Interviewer: Our starting design is a nanobody with this sequence: QVQLVESGGGLVQAGGSLRLSCAVSGRSFNKYIIGWFRQAPGKEREFVAGIIVVLNITYVADSAKGRFTISRDNAKNSVYLQMDSLKPEDTALYYCAARPLFVAKPGQEPEGYAYWGQGTQVTVSS

Its target is an ABM domain-containing protein: MSNIVELASFYLKKEVSLPDFFQVSDKFNSEFLSVQKGYISRKLLVNGEKWLDLVIWETMEDAQNAVKEFYNSKPALEYASFMLENEGDLLHFSVQKSY

Structure prediction before any mutation:
């Protein structure tokens, strides 16, 4: 089990096509996330209109470095362009126990 | 609505130091990336430094690396720009600005910043 759980929550812009969103999500994963140091896994989740990126990282340093690089990554910014700009949150948790 | 108020500008001799402050009020301080920009007369606004407040992750422009440091004080809802080893070319009107976390613009692009202060003048004499 990974040491760090990242939870990035957001809402999509109203006119977003889900197939288009999934295409930019796939590109973001393959071109940005999967090549970051310490990346372990990702689940893209939804409940109603609220979306959640759940990302597992090896260390807090790796997670924070990836956040820093996010804003310099073309596929990451393209992915972000589908989101409502004022409604996002970003949290990181250290795994204490796994069952 | 977010409001930003800069302070700490002034006249300083080359080699000196100044500390700029950006007081942020309104919505939650931790929901923003705060950037410092500067603009000399006749020039475009130039990114100087930025901070992802919630994570305390900082960026500093190449022109300022090693000389300027950006930091936060969550208790005062403030961001600081410590400017050391100042040069005459650092003379400019300095702005702080705020952007939400998930804006699809690079961190140094002024177009990604929705809220701007009115600026504080920094003048560095030879």
């Amino acid at each position: 089990m990974s040491n760090i759980v990242e939870l990035a929550s957001f809402y999509l812009k109203k006119e977003v096509s889900l197939p288009d969103f999934f295409q930019v999500s796939d590109k973001f994963n393959s071109e940005f996330l999967s090549v970051q140091k310490g990346y372990i896994s990702r689940k893209l989740l939804v409940n109603g209109e609220k979306w959640l990126d759940l990302v597992i990282w090896e260390t807090m340093e790796d997670a924070q470095n990836a956040v820093k690089e996010f804003y310099n990554s073309k596929p990451a910014l393209e992915y972000a362009s589908f989101m409502l700009e004022n409604e996002g949150d970003l949290l990181h948790f250290s795994v204490q126990k796994s069952y | 609505q977010v409001q930003l108020v800069e302070s700490g500008g002034g006249l300083v001799q080359a080699g000196g130091s100044l500390r700029l402050s950006c007081a942020v009020s309104g919505r939650s301080f931790n929901k923003y990336i705060i950037g410092w920009f500067r603009q000399a007369p006749g020039k475009e606004r130039e990114f100087v430094a930025g901070i992802i407040v919630v994570l305390n992750i900082t960026y500093v422009a190449d022109s300022a690396k090693g000389r300027f440091t950006i930091s936060r004080d969550n208790a005062k809802n403030s961001v600081y720009l410590q400017m050391d080893s100042l040069k005459p070319e650092d003379t400019a009107l300095y702005y702080c600005a705020a952007r939400p976390l998930f804006v699809a613009k690079p961190g140094q692009e002024p177009e990604g910043y929705a809220y701007w202060g009115q600026g504080t003048q920094v003048t560095v004499s030879s």

How does it sit, with residues numbered sequentially along each chain?

Designer: All the structures are modelled, and the effects on binding are predicted from them, not measured. In CDR1, R27 hydrogen-bonds to the backbone of target N86, and I33 joins CDR2's I52 against target Y71. CDR2 also covers the target's helical Q64, V67 and K68 and its strand residues L90 and H92. CDR3 meets target F10, Y71, L77, S81 and the stretch from M83 to D89.

Interviewer: Say we engineer R99I and F102I into CDR3. R99 grazes target Y71, while F102 rests against target F10, M83, G88 and D89. Gain, loss, or no real change?

Designer: A large predicted loss. The binder has no reliable placement, so contacts cannot tell us which replacement is responsible.

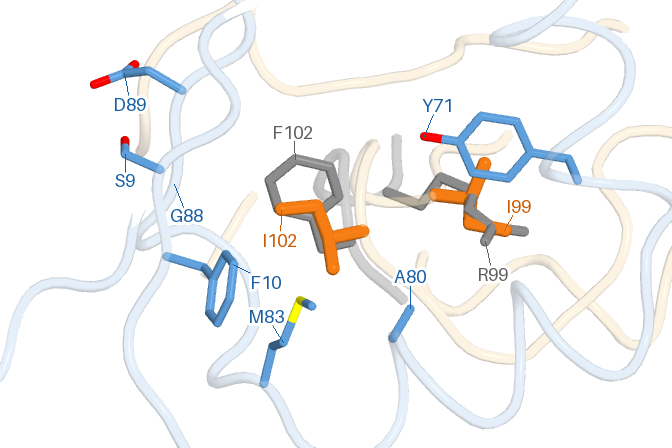
F102I and R99I near target F10, Y71, M83 and D89, with old side chains gray, new ones orange and target residues blue. Each close-up shows one of several predicted models, with close polar atoms joined by dashes; a bond that most other predictions lack is treated as absent in the text.

Interviewer: Binder I52 lies against target Y71, and A104 against target S81. Do I52M and A104T leave affinity intact?

Designer: No, predicted affinity drops sharply, and the pose becomes uncertain. A longer or bulkier side chain may crowd the interface, but neither is examined alone.

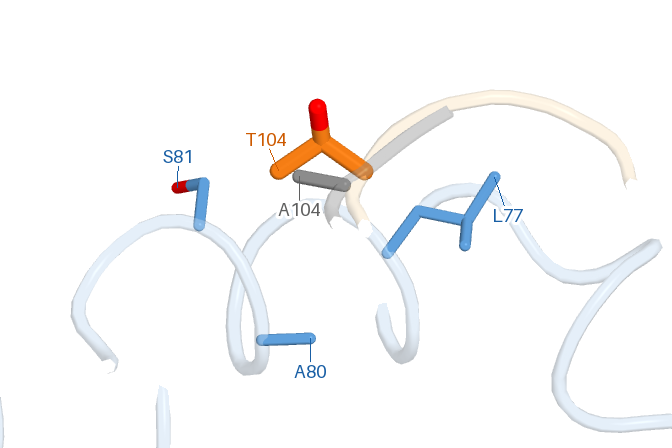
A104T beside target L77, A80 and S81.

Interviewer: Binder L55 touches target V67, L90 and H92. L101 touches target D89 and makes a backbone hydrogen bond to target Y71. Is binding lower or higher after L55T and L101Y?

Designer: Lower, by prediction. T55 only brushes target Q64. Y101 keeps the backbone bond, but both it and F102 lose target D89. Reduced packing at either site could be the cause.

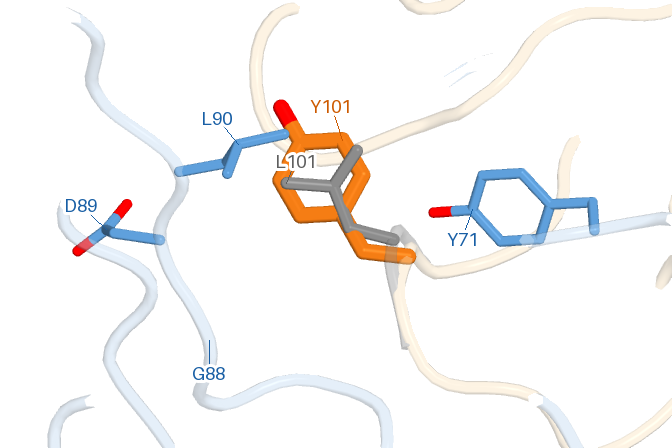
L101Y among target Y71, G88, D89 and L90.

Interviewer: Consider L101W with F102M, replacing the neighbours that share target D89. Does that raise, lower, or preserve binding?

Designer: It greatly lowers predicted binding, leaving no dependable pose. Tryptophan may be too large here, or flexible methionine a poor substitute for the ring.

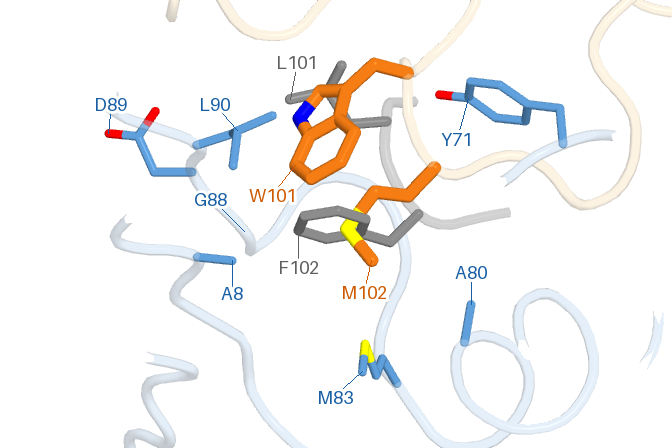
F102M and L101W near target Y71, M83, D89 and L90.

Interviewer: Could L55V alone, shortening the side chain against target V67, L90 and H92, weaken the interaction?

Designer: Unlikely; it is predicted to stay similar. V55 retains only target L90, suggesting that leucine's full reach is dispensable. The starting sequence remains the working design.

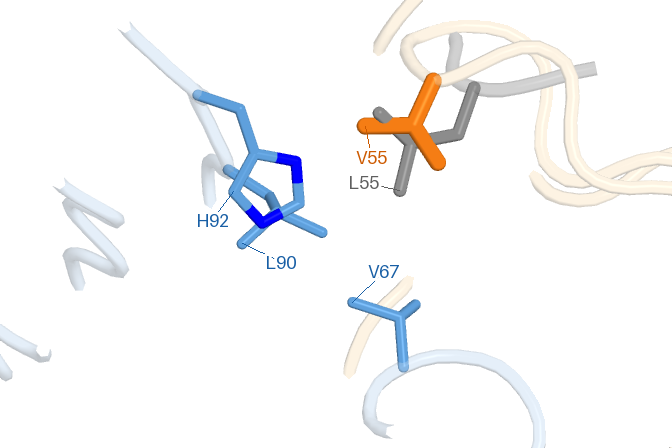
L55V beside target V67, L90 and H92.

Interviewer: Say we introduce L101N alone, where leucine meets target Y71 and D89. Gain, loss, or no real change?

Designer: A large computed loss, with no convincing pose. Asparagine is close to leucine in size and offers the same backbone, so I infer that leucine's nonpolar character and shape matter.

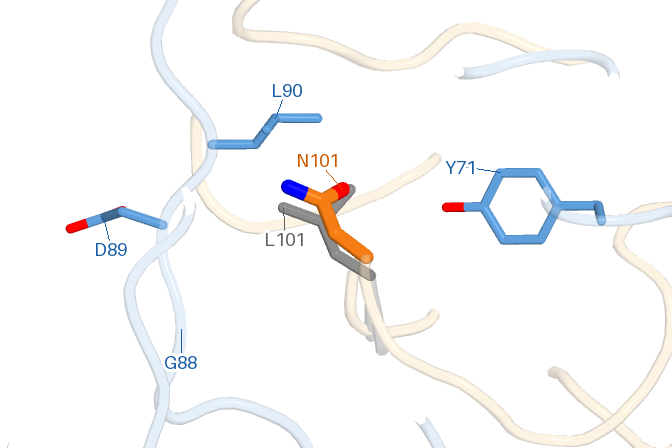
L101N among target Y71, G88, D89 and L90.

Interviewer: Y32 in CDR1 has no lasting target contact, and I52 leans on target Y71. Do Y32L and I52V leave affinity unchanged?

Designer: No, predicted affinity actually increases, and both enter the working design. L32 still makes no steady contact, and V52 only skims target Y71. Binder K31 gains target D89, while L55 loses target L90 and F102 loses target F10. The smaller residues may let the loops settle differently, but these contacts don't readily explain the gain.

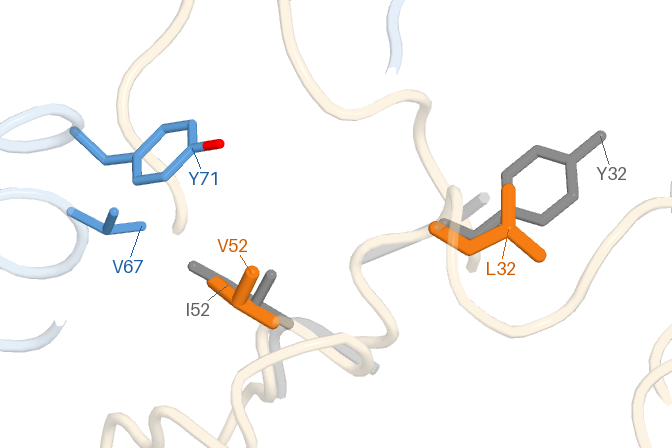
I52V and Y32L with target V67 and Y71.

Interviewer: Y59 in CDR2 lies along target K68 and hydrogen-bonds to its backbone. Is binding lower or higher after Y59F?

Designer: Neither; the prediction is essentially the same, so tyrosine stays. F59 loses the bond but keeps the packing, and binder R99 settles against target Y71. The ring seems to matter more than the hydroxyl.

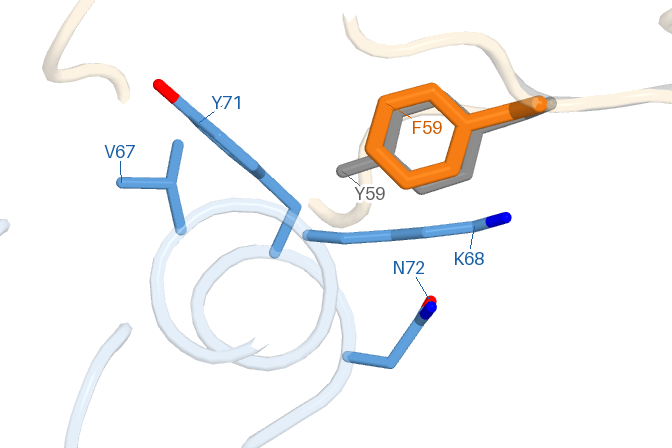
Y59F near target V67, K68, Y71 and N72.

Interviewer: Consider F102L. In the working design, that ring touches target M83, G88 and D89. Does leucine raise, lower, or preserve binding?

Designer: It preserves predicted binding and isn't carried forward. L102 meets target M83, E85 and G88, and binder A104 gains target A80. A suitably shaped hydrophobic side chain apparently serves without being aromatic.

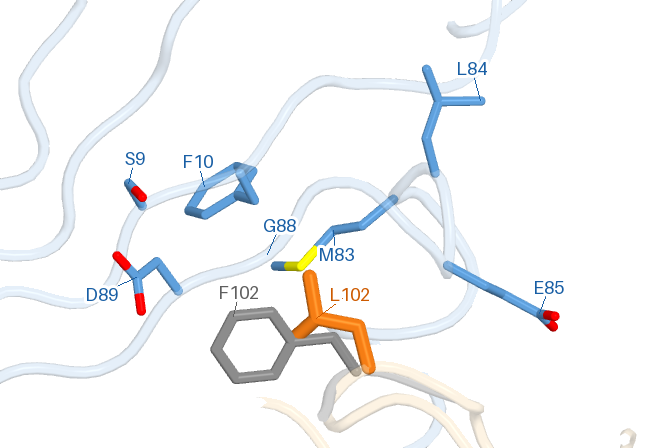
F102L among target M83, E85, G88 and D89.

Interviewer: Binder P100 rests on target E85 and N86, and F102 on the same loop at M83 and G88. Could P100V with F102P weaken the interaction?

Designer: Yes, it is predicted to weaken it severely, and no trustworthy pose emerges. Proline at 102 removes a large side chain and restricts the backbone, which might distort CDR3, though valine at 100 could contribute.

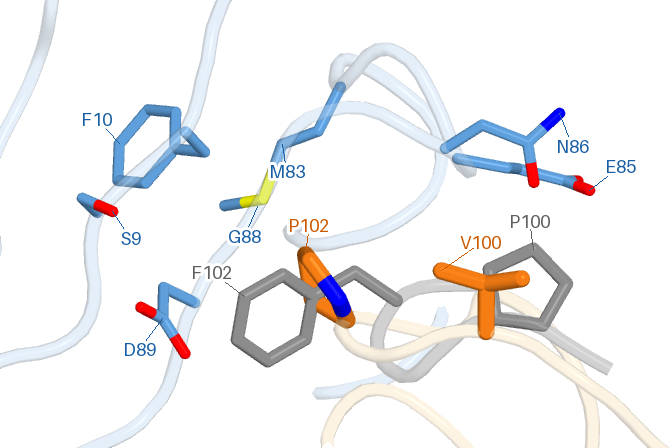
F102P and P100V near target M83, E85, N86 and G88.

Interviewer: Binder L55 now touches target V67 and H92, and P106 touches target L77. Say we make L55Y and P106Q. Gain, loss, or no real change?

Designer: A predicted loss. Yet Y55 contacts target Q64, L90 and H92, hydrogen-bonding to the backbones of the latter two and to the histidine side chain. Q106 keeps target L77, while P100 loses target N86. Accommodating tyrosine or giving up proline's rigidity may cost more than the new bonds return.

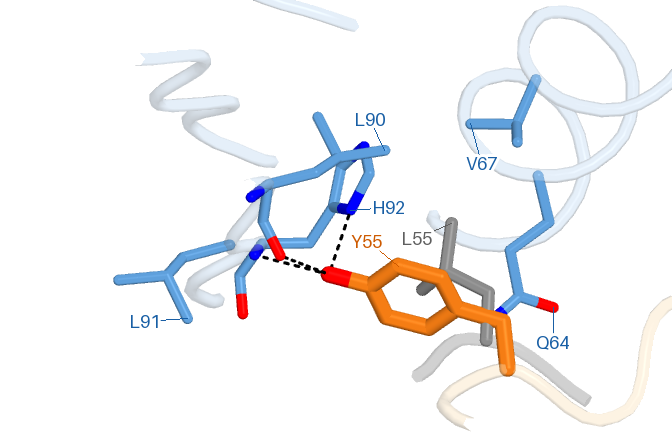
L55Y beside target Q64, V67, L90 and H92.

Interviewer: Does Y59W, enlarging the ring that packs and hydrogen-bonds at target K68, leave affinity intact?

Designer: Yes, modelled affinity is intact, and the working design stays as it is. W59 lies against target K68 without the hydrogen bond. Binder L55 regains target L90, and R99 gains target Y71. Different aromatic faces seem able to cover the lysine's hydrocarbon stem.

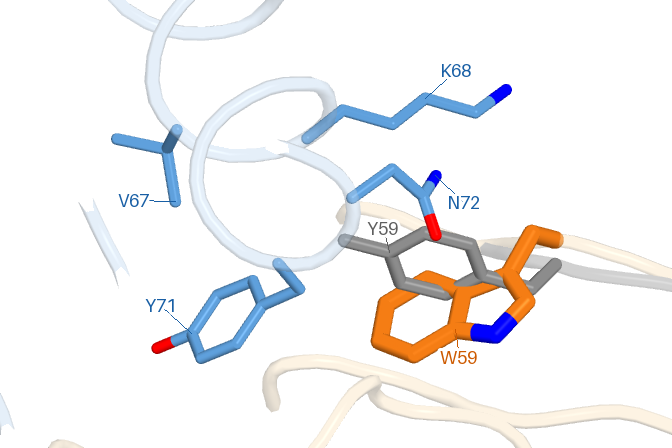
Y59W near target V67, K68, Y71 and N72.

Interviewer: In CDR3, A104 sits against target S81, and K105 just reaches target L77. Is binding lower or higher after A104P and K105L?

Designer: Essentially the same in the prediction, so neither is kept. P104 contacts target A80, S81 and E85, while L105 brushes target Y71 and L77. The broader contact brings no evident benefit.

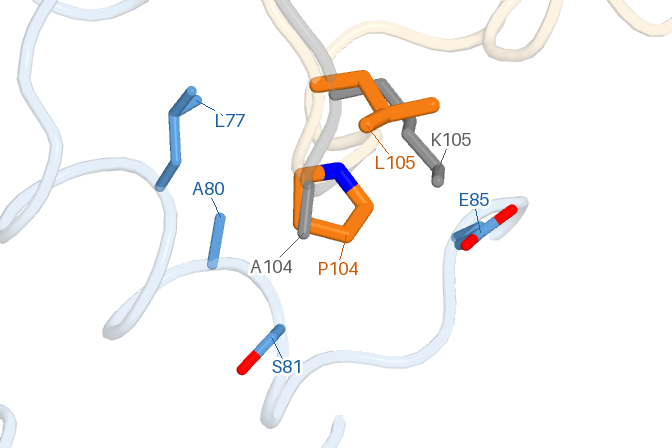
A104P and K105L beside target L77, A80, S81 and E85.

Interviewer: Consider A104G, removing the methyl group that meets target S81. Does it raise, lower, or preserve binding?

Designer: It raises predicted binding and joins the working design. G104 only grazes target L77, A80 and S81, but binder G107 gains a backbone-to-backbone hydrogen bond with target Y71. Glycine probably allows a loop conformation less accessible to residues with side chains.

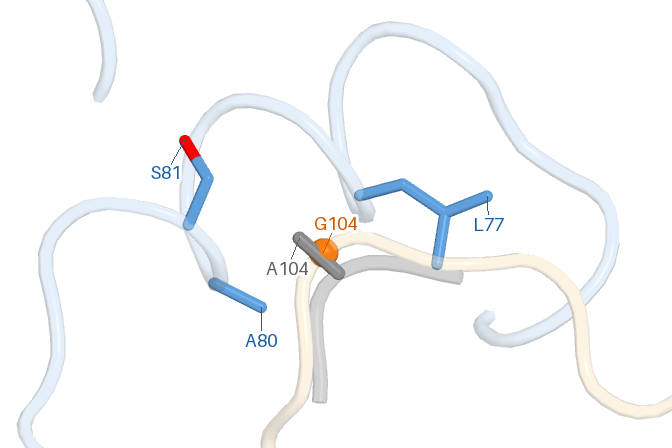
A104G beside target L77, A80 and S81.

Interviewer: Could Y59D, putting an acid where tyrosine lies against target K68, weaken the interaction?

Designer: Yes, the predicted weakening is large, and the binder can't be placed with confidence. An opposite charge beside lysine sounds attractive, but aspartate is short and costly to take out of water. It likely cannot replace the packing that tyrosine, phenylalanine and tryptophan all supply.

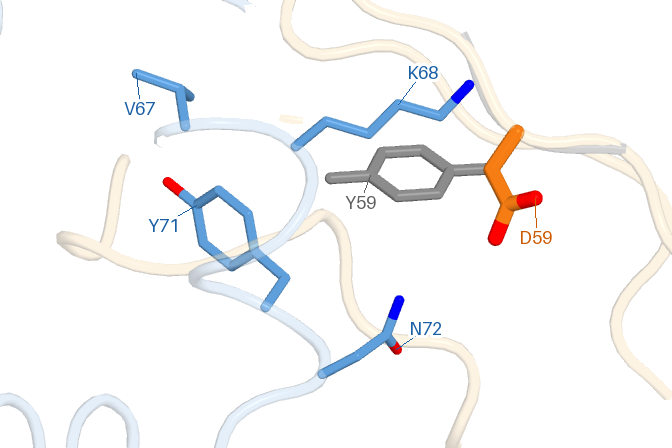
Y59D laid onto the working design's pose, near target V67, K68, Y71 and N72.

Interviewer: Binder L55 touches target V67 and H92, and L101 meets target Y71 and D89. Say we engineer in L55F and L101F. Gain, loss, or no real change?

Designer: A large predicted loss, without a reliable pose. Every design with a ring at either position fares worse, which hints at crowding, although each carries a second replacement.

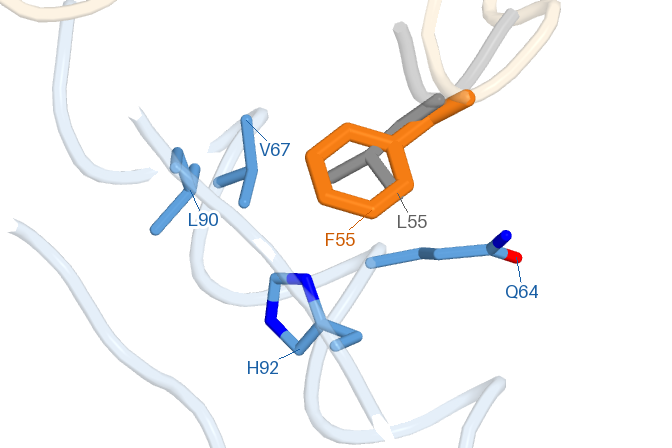
L55F beside target Q64, V67, L90 and H92.

Interviewer: V54 in CDR2 lightly touches target L90, and P100 rests on target E85 and N86. Do V54T and P100G leave affinity unchanged?

Designer: No, computed affinity increases, and both enter the working design. T54 still only brushes target L90, while G100 trades proline's packing for a backbone hydrogen bond to target N86. Binder L101 gains target L90 and F102 gains target F70, though G107 loses its bond to target Y71. Glycine offers flexibility and an amide hydrogen that proline lacks, which may help CDR3 settle, but threonine's share cannot be separated.

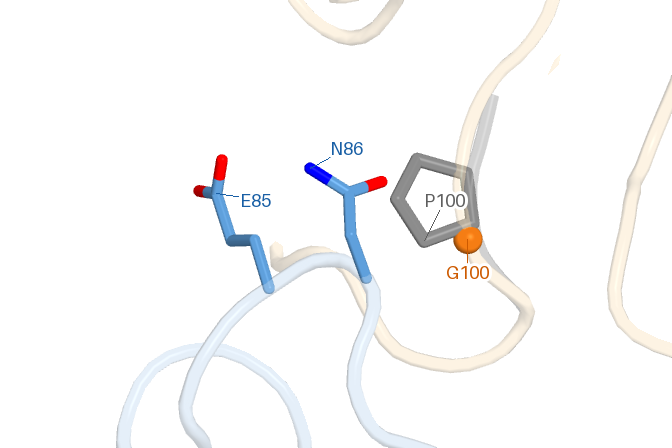
P100G beside target E85 and N86.

Interviewer: Binder G107 now makes only glancing contact with target Y71. Is binding lower or higher after G107V?

Designer: Higher, by prediction, so it is kept. V107 packs against target Y71, probably giving that ring a nonpolar surface that glycine cannot provide.

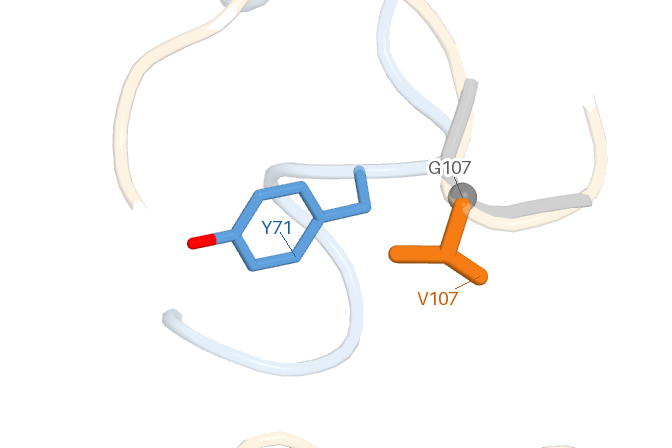
G107V beside target Y71.

Interviewer: Which design comes out best overall?

Designer: The one carrying Y32L, I52V, V54T, P100G, A104G and G107V. It is predicted to bind far better than the start, with a confidently modelled interface. Its sequence is: QVQLVESGGGLVQAGGSLRLSCAVSGRSFNKLIIGWFRQAPGKEREFVAGIVVTLNITYVADSAKGRFTISRDNAKNSVYLQMDSLKPEDTALYYCAARGLFVGKPVQEPEGYAYWGQGTQVTVSS

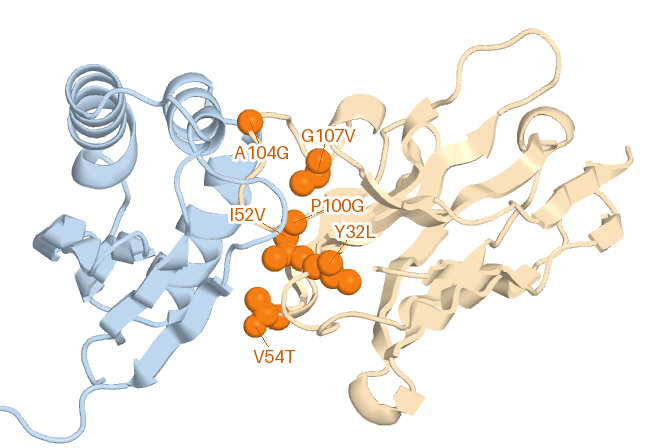
The whole final complex, with the target pale blue, the binder pale orange and side chains that differ from the start as orange spheres.

Interviewer: So what does this target want from a binder?

Designer: The predictions favor surrounding target Y71, here with binder I33, Y59, R99 and the small hydrophobic V107, plus a backbone bond from L101. They favor an aromatic ring at binder 59 against target K68, with I57 on the same helix. Leucine is preferred at binder 101, against target D89 and L90, and phenylalanine or leucine suits 102, near target M83 and G88. Leucine or valine serves at binder 55.

They also favor glycine at binder 104, and at 100 when paired with T54, probably so that CDR3 can follow the target's surface. Binder L32 and V52 likewise help as a pair.

The clearest things to avoid are aspartate at 59 and asparagine at 101. Rings at 55 or 101 and proline at 102 look risky too, though that evidence comes only from paired replacements. Extra contacts alone don't ensure better predicted binding: the predictions favor keeping the nonpolar anchors while giving the loop around them room to fit.